The target is a bacterial stress-response A/B barrel domain-containing protein.

Target sequence: MTIRHIVFWKLSAVTPRKKAVDAAGVASRLEALVGVVPEIRALTVGPDVAGDENWDMALIVDVDDLDALARYQAHPDHRAAGAFIRTVVTDRLAVDLAV

Starting minibinder: GVDVDAVPVDDEDQLEDAADLLREMADKGASKADIIKLMAKLIKAVTFSPELRSMKKDVERLIRRVAKKRGIDVDFEELLRMN

In silico complex, binder last:
Amino acid sequence: MTIRHIVFWKLSAVTPRKKAVDAAGVASRLEALVGVVPEIRALTVGPDVAGDENWDMALIVDVDDLDALARYQAHPDHRAAGAFIRTVVTDRLAVDLAV
Amino acid sequence: GVDVDAVPVDDEDQLEDAADLLREMADKGASKADIIKLMAKLIKAVTFSPELRSMKKDVERLIRRVAKKRGIDVDFEELLRMN
């Protein structure tokens, strides 16, 4: 079993330029966890490119099971990324799928 | 203390600065009247300025979020009519 952790965010910024800067900040911090947080099997993160009524960013992380998901989320480097993310996002939605 | 009438909102950088000010005012307990006045300035800028029009949905979302935080009933038509 693999757990696919999927997160969507709405960014707080109101201009495309600030949204791009903040999205890059979120993405770079989450990408930096790969190879540092051993539970991460795969990680994809980035801004929405279609626009319209879509959310601003998505993260997809694959971990082995729900215990691995909990360890990933509790990891100190993940918590540091979360602290930054909370300064630039207004809304969060998450789904965990068995794949 | 902030003179909302003097806050510029003529370009994207100024719009983001004014949005930051609105968030700060909401966080620091500025008067509802000053908050509403800045909301009106922002929504007018993104409604009537060709340069800023594409940012209207994001500004509306910001205004609704601040209004919810501060217990303000928001009517965008009313905001647009304010002087």

All structures and binding effects described here are computed, not measured.

## Step 1: Leu15Ile

Leu15Ile, in the binder's first helix, leaves predicted binding about the same. Leucine rests against target Val14, whereas isoleucine meets target Thr15, and binder Asp58 picks up packing with target Lys19. One contact seems to make up for another, and the starting design remains the running best.

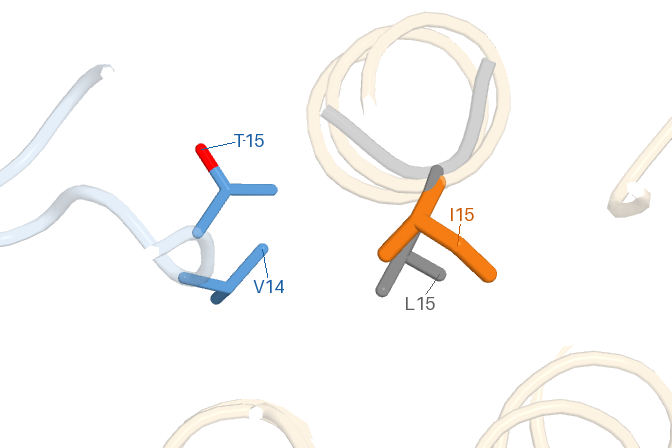
Leu15Ile, with the old side chain in gray, the new one in orange, and target Val14 and Thr15 in blue. In every panel, a dashed line is a polar contact in that particular model; the discussion ignores those that don't recur across predictions.

## Step 2: Arg65Phe

Arg65Phe, in the binder's third helix, is a predicted gain. Arginine lies against target Thr90 and hydrogen-bonds to its backbone; phenylalanine keeps only the packing. A rigid, uncharged ring may cover the threonine well enough to outweigh the lost bond. The substitution is carried forward.

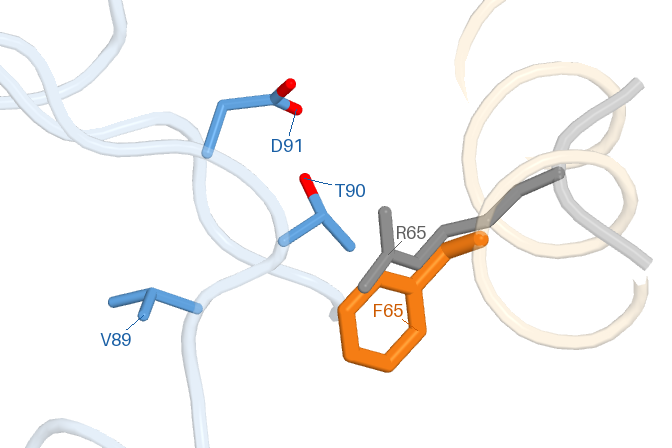
Arg65Phe beside target Val89, Thr90 and Asp91.

## Step 3: Met55Leu and Val59Ile

Together, Met55Leu and Val59Ile in helix 3 are disfavored by the calculation. Methionine spans target Val14, Thr15 and Pro16, but leucine reaches only Thr15. Position 59 still touches target Val14, while binder Leu15 and Leu62 lose it, and binder Arg61 loses its salt bridge to target Asp56. The fit around the target valine appears disturbed, though neither substitution can be singled out. Both are dropped.

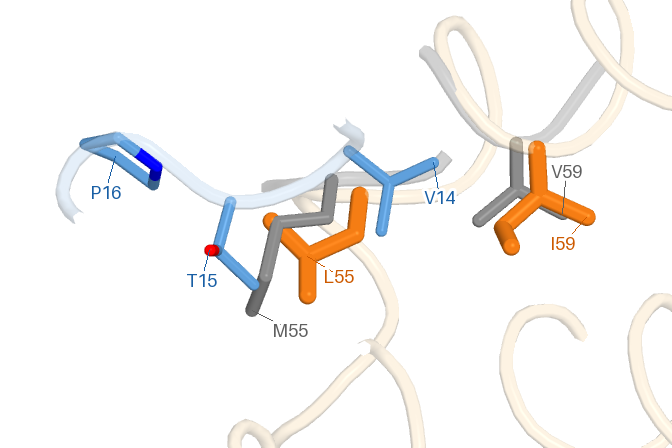
Met55Leu and Val59Ile with target Val14, Thr15 and Pro16.

## Step 4: Leu15Phe and Leu62Ala

Combining Leu15Phe with Leu62Ala gives a large predicted loss. In the running best, these leucines contact target Val14 from helices 1 and 3. Enlarging one while shrinking the other may deform that hydrophobic pocket, but the variant cannot be placed reliably on the target, so its contacts are unknown. Neither is kept.

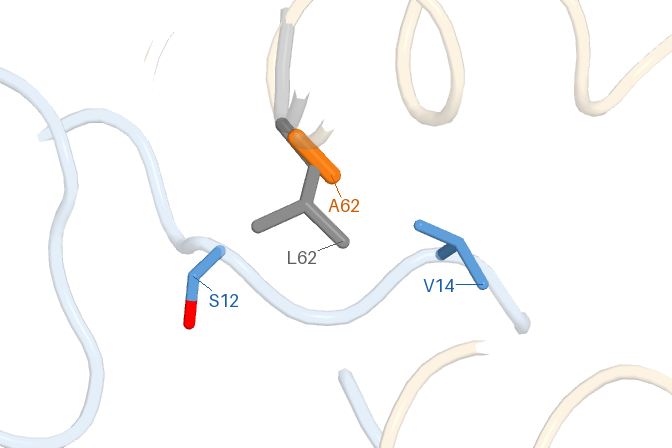
Leu62Ala near target Ser12 and Val14.

## Step 5: Glu16Gln

With Glu16Gln in helix 1, the design is predicted to bind better and becomes the running best. Glutamine retains the hydrogen bonds to the backbone of target Val14 and Thr15 and to the Thr15 side chain. It still lies against target Thr15 and Lys18, and adds target Ala13. Elsewhere, binder Arg23 gains bonds to the backbone of target Arg86 and Val89, while binder Met55 loses target Pro16. A neutral amide may be easier to bury here than a charged carboxylate.

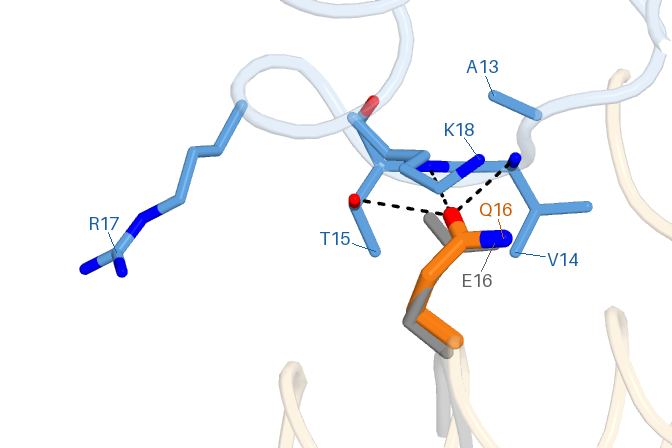
Glu16Gln among target Ala13, Val14, Thr15, Arg17 and Lys18.

## Step 6: Leu62Ile

Leu62Ile in helix 3 comes out level in the prediction. Leucine's packing against target Val14 gives way to glancing contacts with target Ser12, Val14 and Thr90. The looser fit has no evident cost in this design, and Leu62 stays.

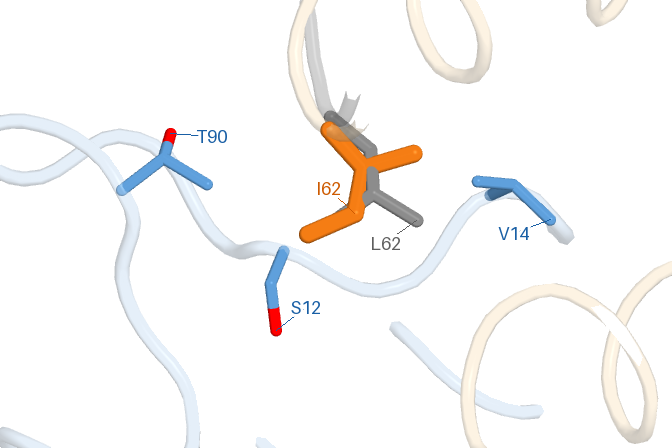
Leu62Ile with target Ser12, Val14 and Thr90.

## Step 7: Glu12Leu and Phe65Thr

Glu12Leu in helix 1, paired with Phe65Thr, falls far behind in the prediction. Glutamate only grazes target Thr15 and Pro16, while leucine settles against Thr15; the new threonine still meets target Thr90. Binder Met55 trades target Val14 for Pro16, and binder Arg23 loses its bond to target Ser12 and its packing with target Thr87. Removing the ring could be costly, but the pair does not isolate that effect. Both are discarded.

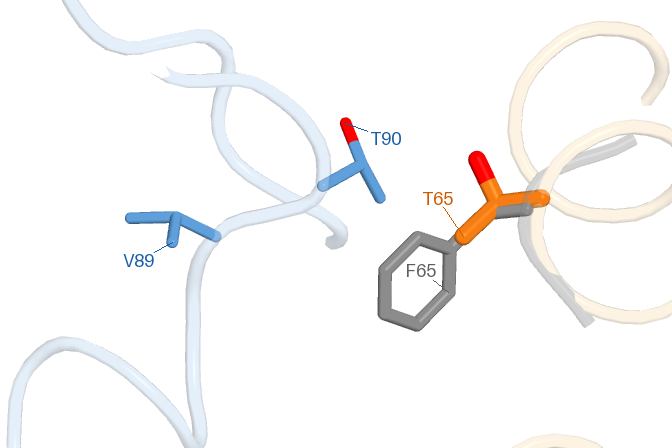
Phe65Thr next to target Val89 and Thr90.

## Step 8: Glu12Lys

The predicted effect of Glu12Lys is neutral. Glutamate brushes target Thr15 and Pro16, and lysine brushes only Thr15. The position is probably too peripheral for a charge reversal to matter, and the running best is unchanged.

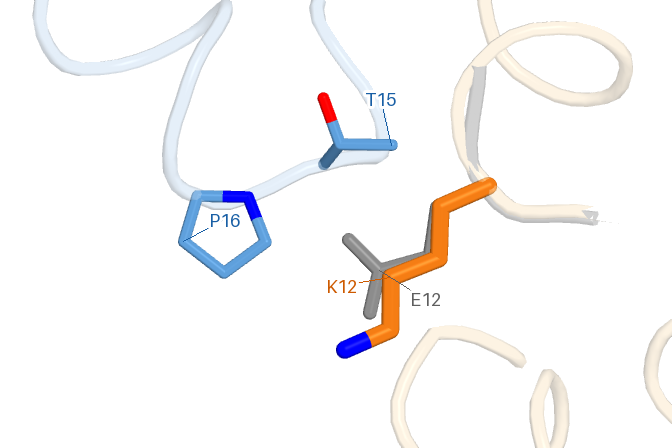
Glu12Lys near target Thr15 and Pro16.

## Step 9: Met55Gln

Met55Gln is neither favored nor disfavored by the calculation. Methionine sits against target Val14 and Thr15, while the more polar glutamine only skims these and target Pro16. That packing seems dispensable, although Met55 is retained.

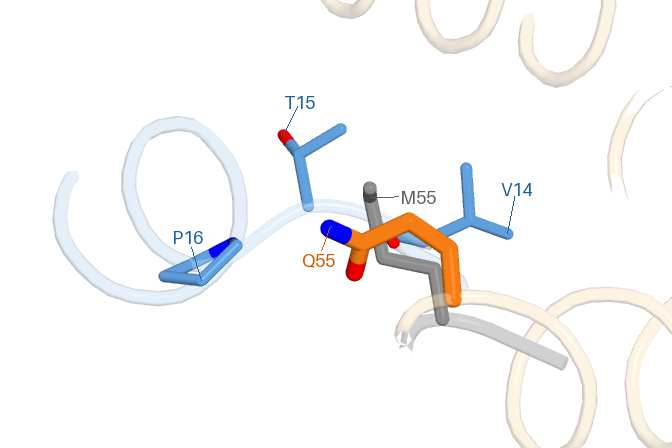
Met55Gln alongside target Val14, Thr15 and Pro16.

## Step 10: Gln16Pro

The Gln16Pro variant is predicted to bind far worse. Proline touches target Thr15 but makes none of glutamine's hydrogen bonds and no longer reaches target Ala13 or Lys18. Binder Leu15 and Leu62 lose target Val14, and binder Arg61 loses target Asp56, although binder Asp20 gains a salt bridge to target Lys18. The missing bonds, perhaps with distortion of helix 1 by proline, likely unsettle the wider interface. Gln16 stays.

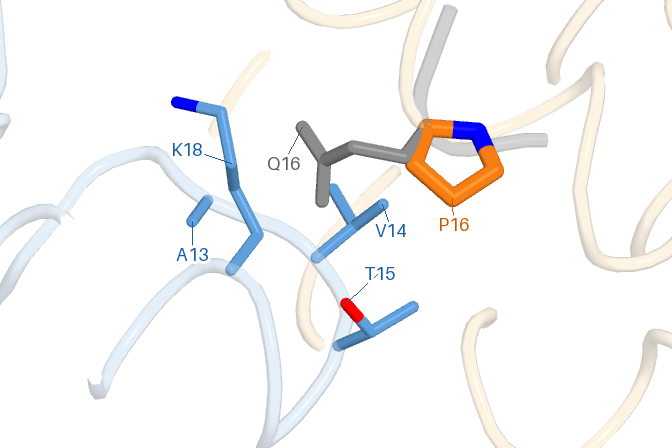
Gln16Pro with target Ala13, Val14, Thr15 and Lys18.

## Step 11: Met55Phe

Met55Phe makes little difference to predicted binding and is not kept. The ring contacts target Pro16 in place of Val14 and Thr15. Binder Glu12 now rests against target Thr15, and binder Asp20 forms a salt bridge with target Lys18. As with glutamine, the interface seems able to absorb a different side chain here.

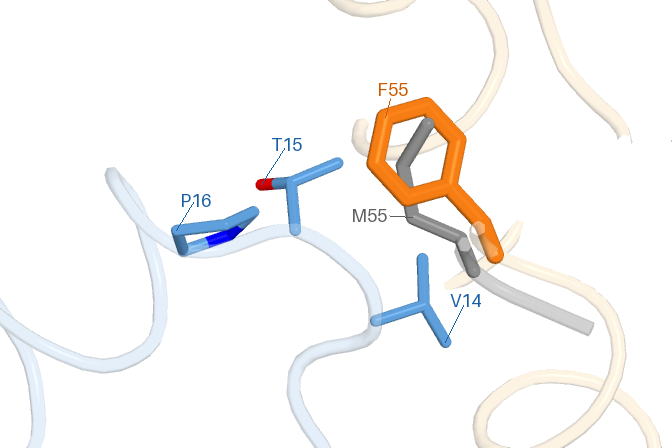
Met55Phe beside target Val14, Thr15 and Pro16.

## Step 12: Asp20Gln

Asp20Gln in helix 1 roughly ties with the running best in the prediction. Aspartate has only marginal contact with target Lys18, and glutamine finds no consistent partner. There is apparently little to lose here, and Asp20 remains.

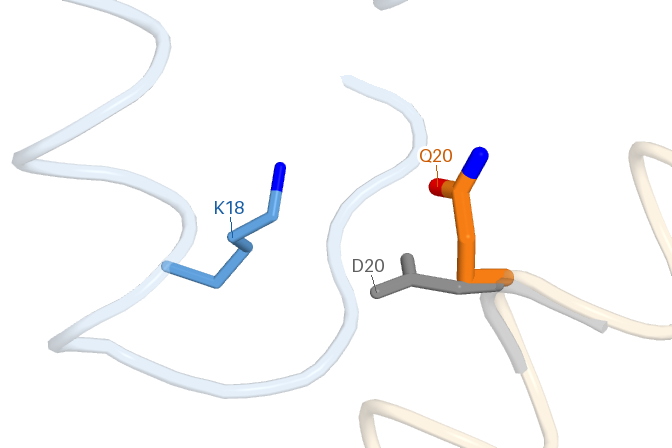
Asp20Gln and target Lys18.

## Step 13: Leu15Met

Leu15Met brings no clear predicted gain or loss. Methionine makes lighter contact with target Val14 than leucine does, while binder Met55 loses target Thr15 and binder Leu62 loses target Val14. The contacts do not explain why this is tolerated. Leu15 stays.

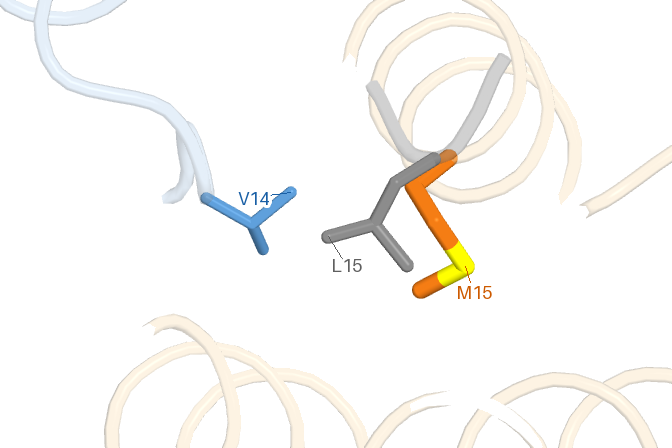
Leu15Met next to target Val14.

## Step 14: Arg23Ile and Lys57Glu

Arg23Ile in helix 1 and Lys57Glu in helix 3 together come out ahead in the prediction. Arginine hydrogen-bonds to target Ser12 and the backbone of target Arg86, Thr87 and Val89, whereas isoleucine hardly reaches Ser12. Lysine's salt bridge to target Glu53 becomes a close approach of two negative charges. Binder Met55 regains target Pro16, but these mostly unfavorable-looking changes do not account for the result, and neither substitution can be credited alone. Both enter the running best.

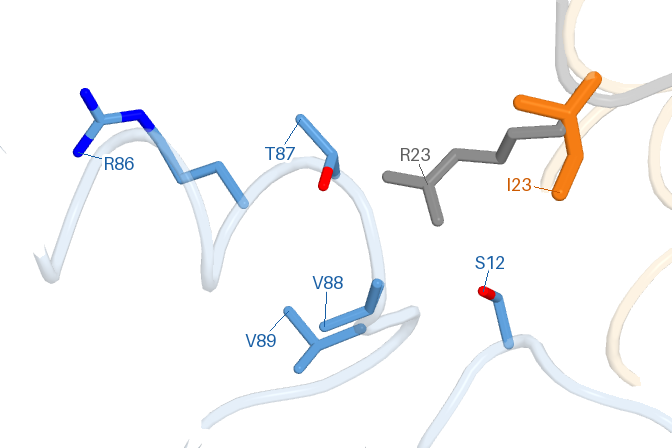
Arg23Ile with target Ser12 and the stretch from Arg86 to Val89.

## Step 15: Phe65Ile

Phe65Ile has a strongly negative predicted effect. Isoleucine still contacts target Thr90, as the ring does, but binder Met55 loses target Val14. Hydrophobicity alone seems insufficient here, and the ring's reach or flat face may be what counts. Phe65 is retained.

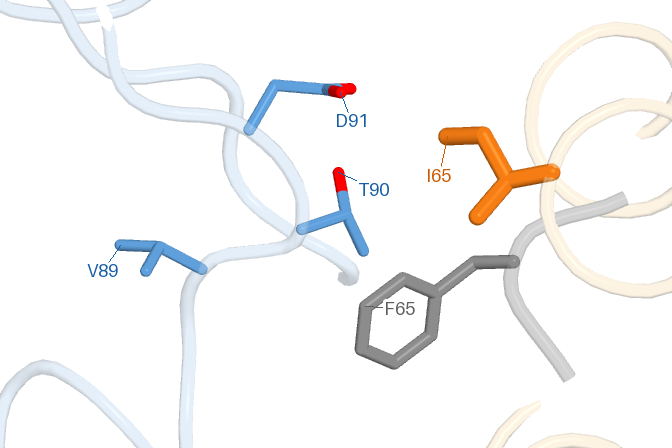
Phe65Ile near target Val89, Thr90 and Asp91.

## Step 16: Glu12Lys and Phe65Arg

Glu12Lys with Phe65Arg is heavily disfavored by the calculation. Lysine, like glutamate, only grazes target Thr15. Arginine keeps the packing with target Thr90 and restores the bond to its backbone, while binder Met55 loses target Pro16. In earlier designs Glu12Lys alone is neutral and phenylalanine outranks arginine, so losing the ring is the likelier cause. Neither substitution is kept.

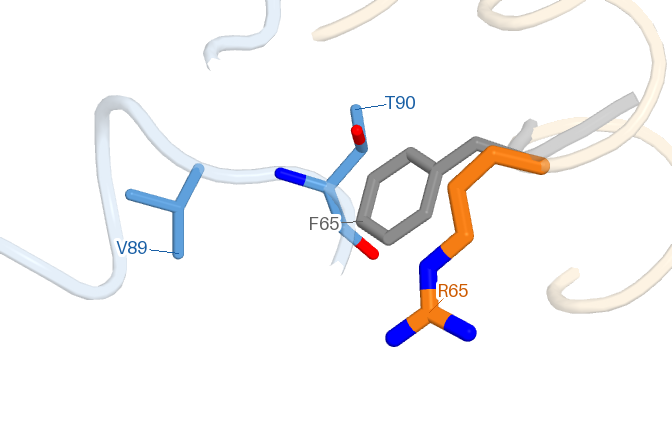
Phe65Arg beside target Val89 and Thr90.

## Step 17: Leu62Ile

Leu62Ile, now in a design carrying Ile23 and Glu57, is a predicted loss. Isoleucine keeps leucine's contact with target Val14 and adds target Ser12, but binder Arg61 loses its salt bridge to target Asp56. The contrast with step 6 suggests that tolerance for branching near the backbone here depends on the rest of the binder. Leu62 remains.

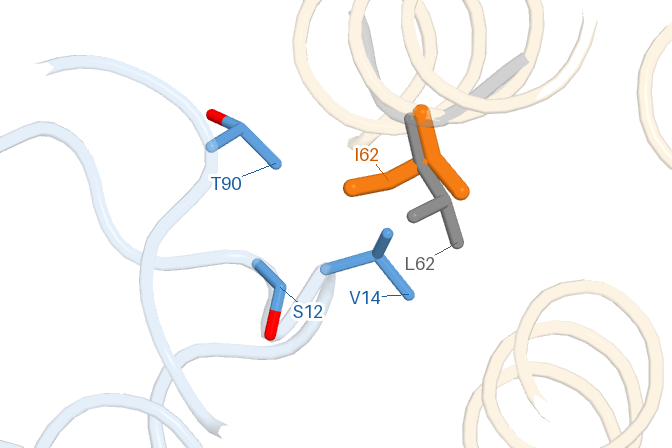
Leu62Ile among target Ser12, Val14 and Thr90.

## The resulting design

The best design overall comes from step 14 and carries Glu16Gln, Arg23Ile, Lys57Glu and Arg65Phe. It is predicted to bind far better than the starting design, and its interface is modelled with confidence.

Final sequence: GVDVDAVPVDDEDQLQDAADLLIEMADKGASKADIIKLMAKLIKAVTFSPELRSMKEDVERLIRFVAKKRGIDVDFEELLRMN

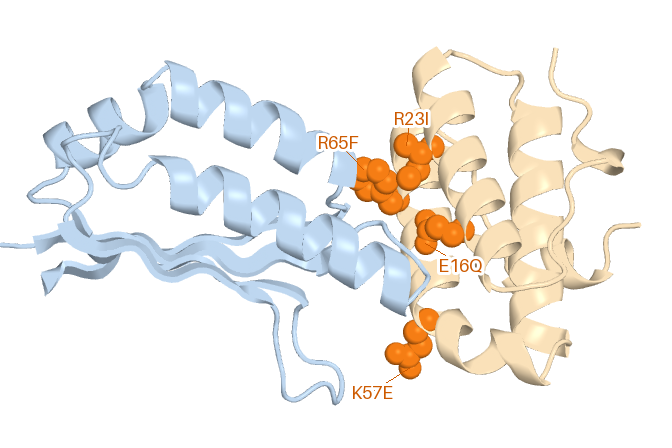
The whole final complex, with the target in pale blue, the binder in pale orange, and side chains that differ from the start as orange spheres.

## What this target wants

The predictions favor a hydrophobic pocket around target Val14, formed by binder Leu15, Ala19, Met55, Val59 and Leu62. Position 15 tolerates isoleucine or methionine, position 55 tolerates glutamine or phenylalanine, and leucine is the safer choice at 62. The clearest preferences are for glutamine at binder position 16, hydrogen-bonding to the target loop at Val14 and Thr15, and phenylalanine at binder position 65, against target Thr90.

Polar contacts surround this core in the model, though the binder residues making them are never varied. Binder Asp13 pairs with target Arg17, and binder Asp58 with target Lys19. Binder Arg61 pairs with target Asp56 and hydrogen-bonds to target Thr90 and the backbone of target Leu11. Among the varied binder positions, Ile23 and Glu57 are supported only as a pair, and the single substitutions at 12 and 20 matter little.

The calculations argue against proline at binder position 16 and against giving up the ring at 65. They also disfavor reshaping the pocket through Met55Leu with Val59Ile, or Leu15Phe with Leu62Ala.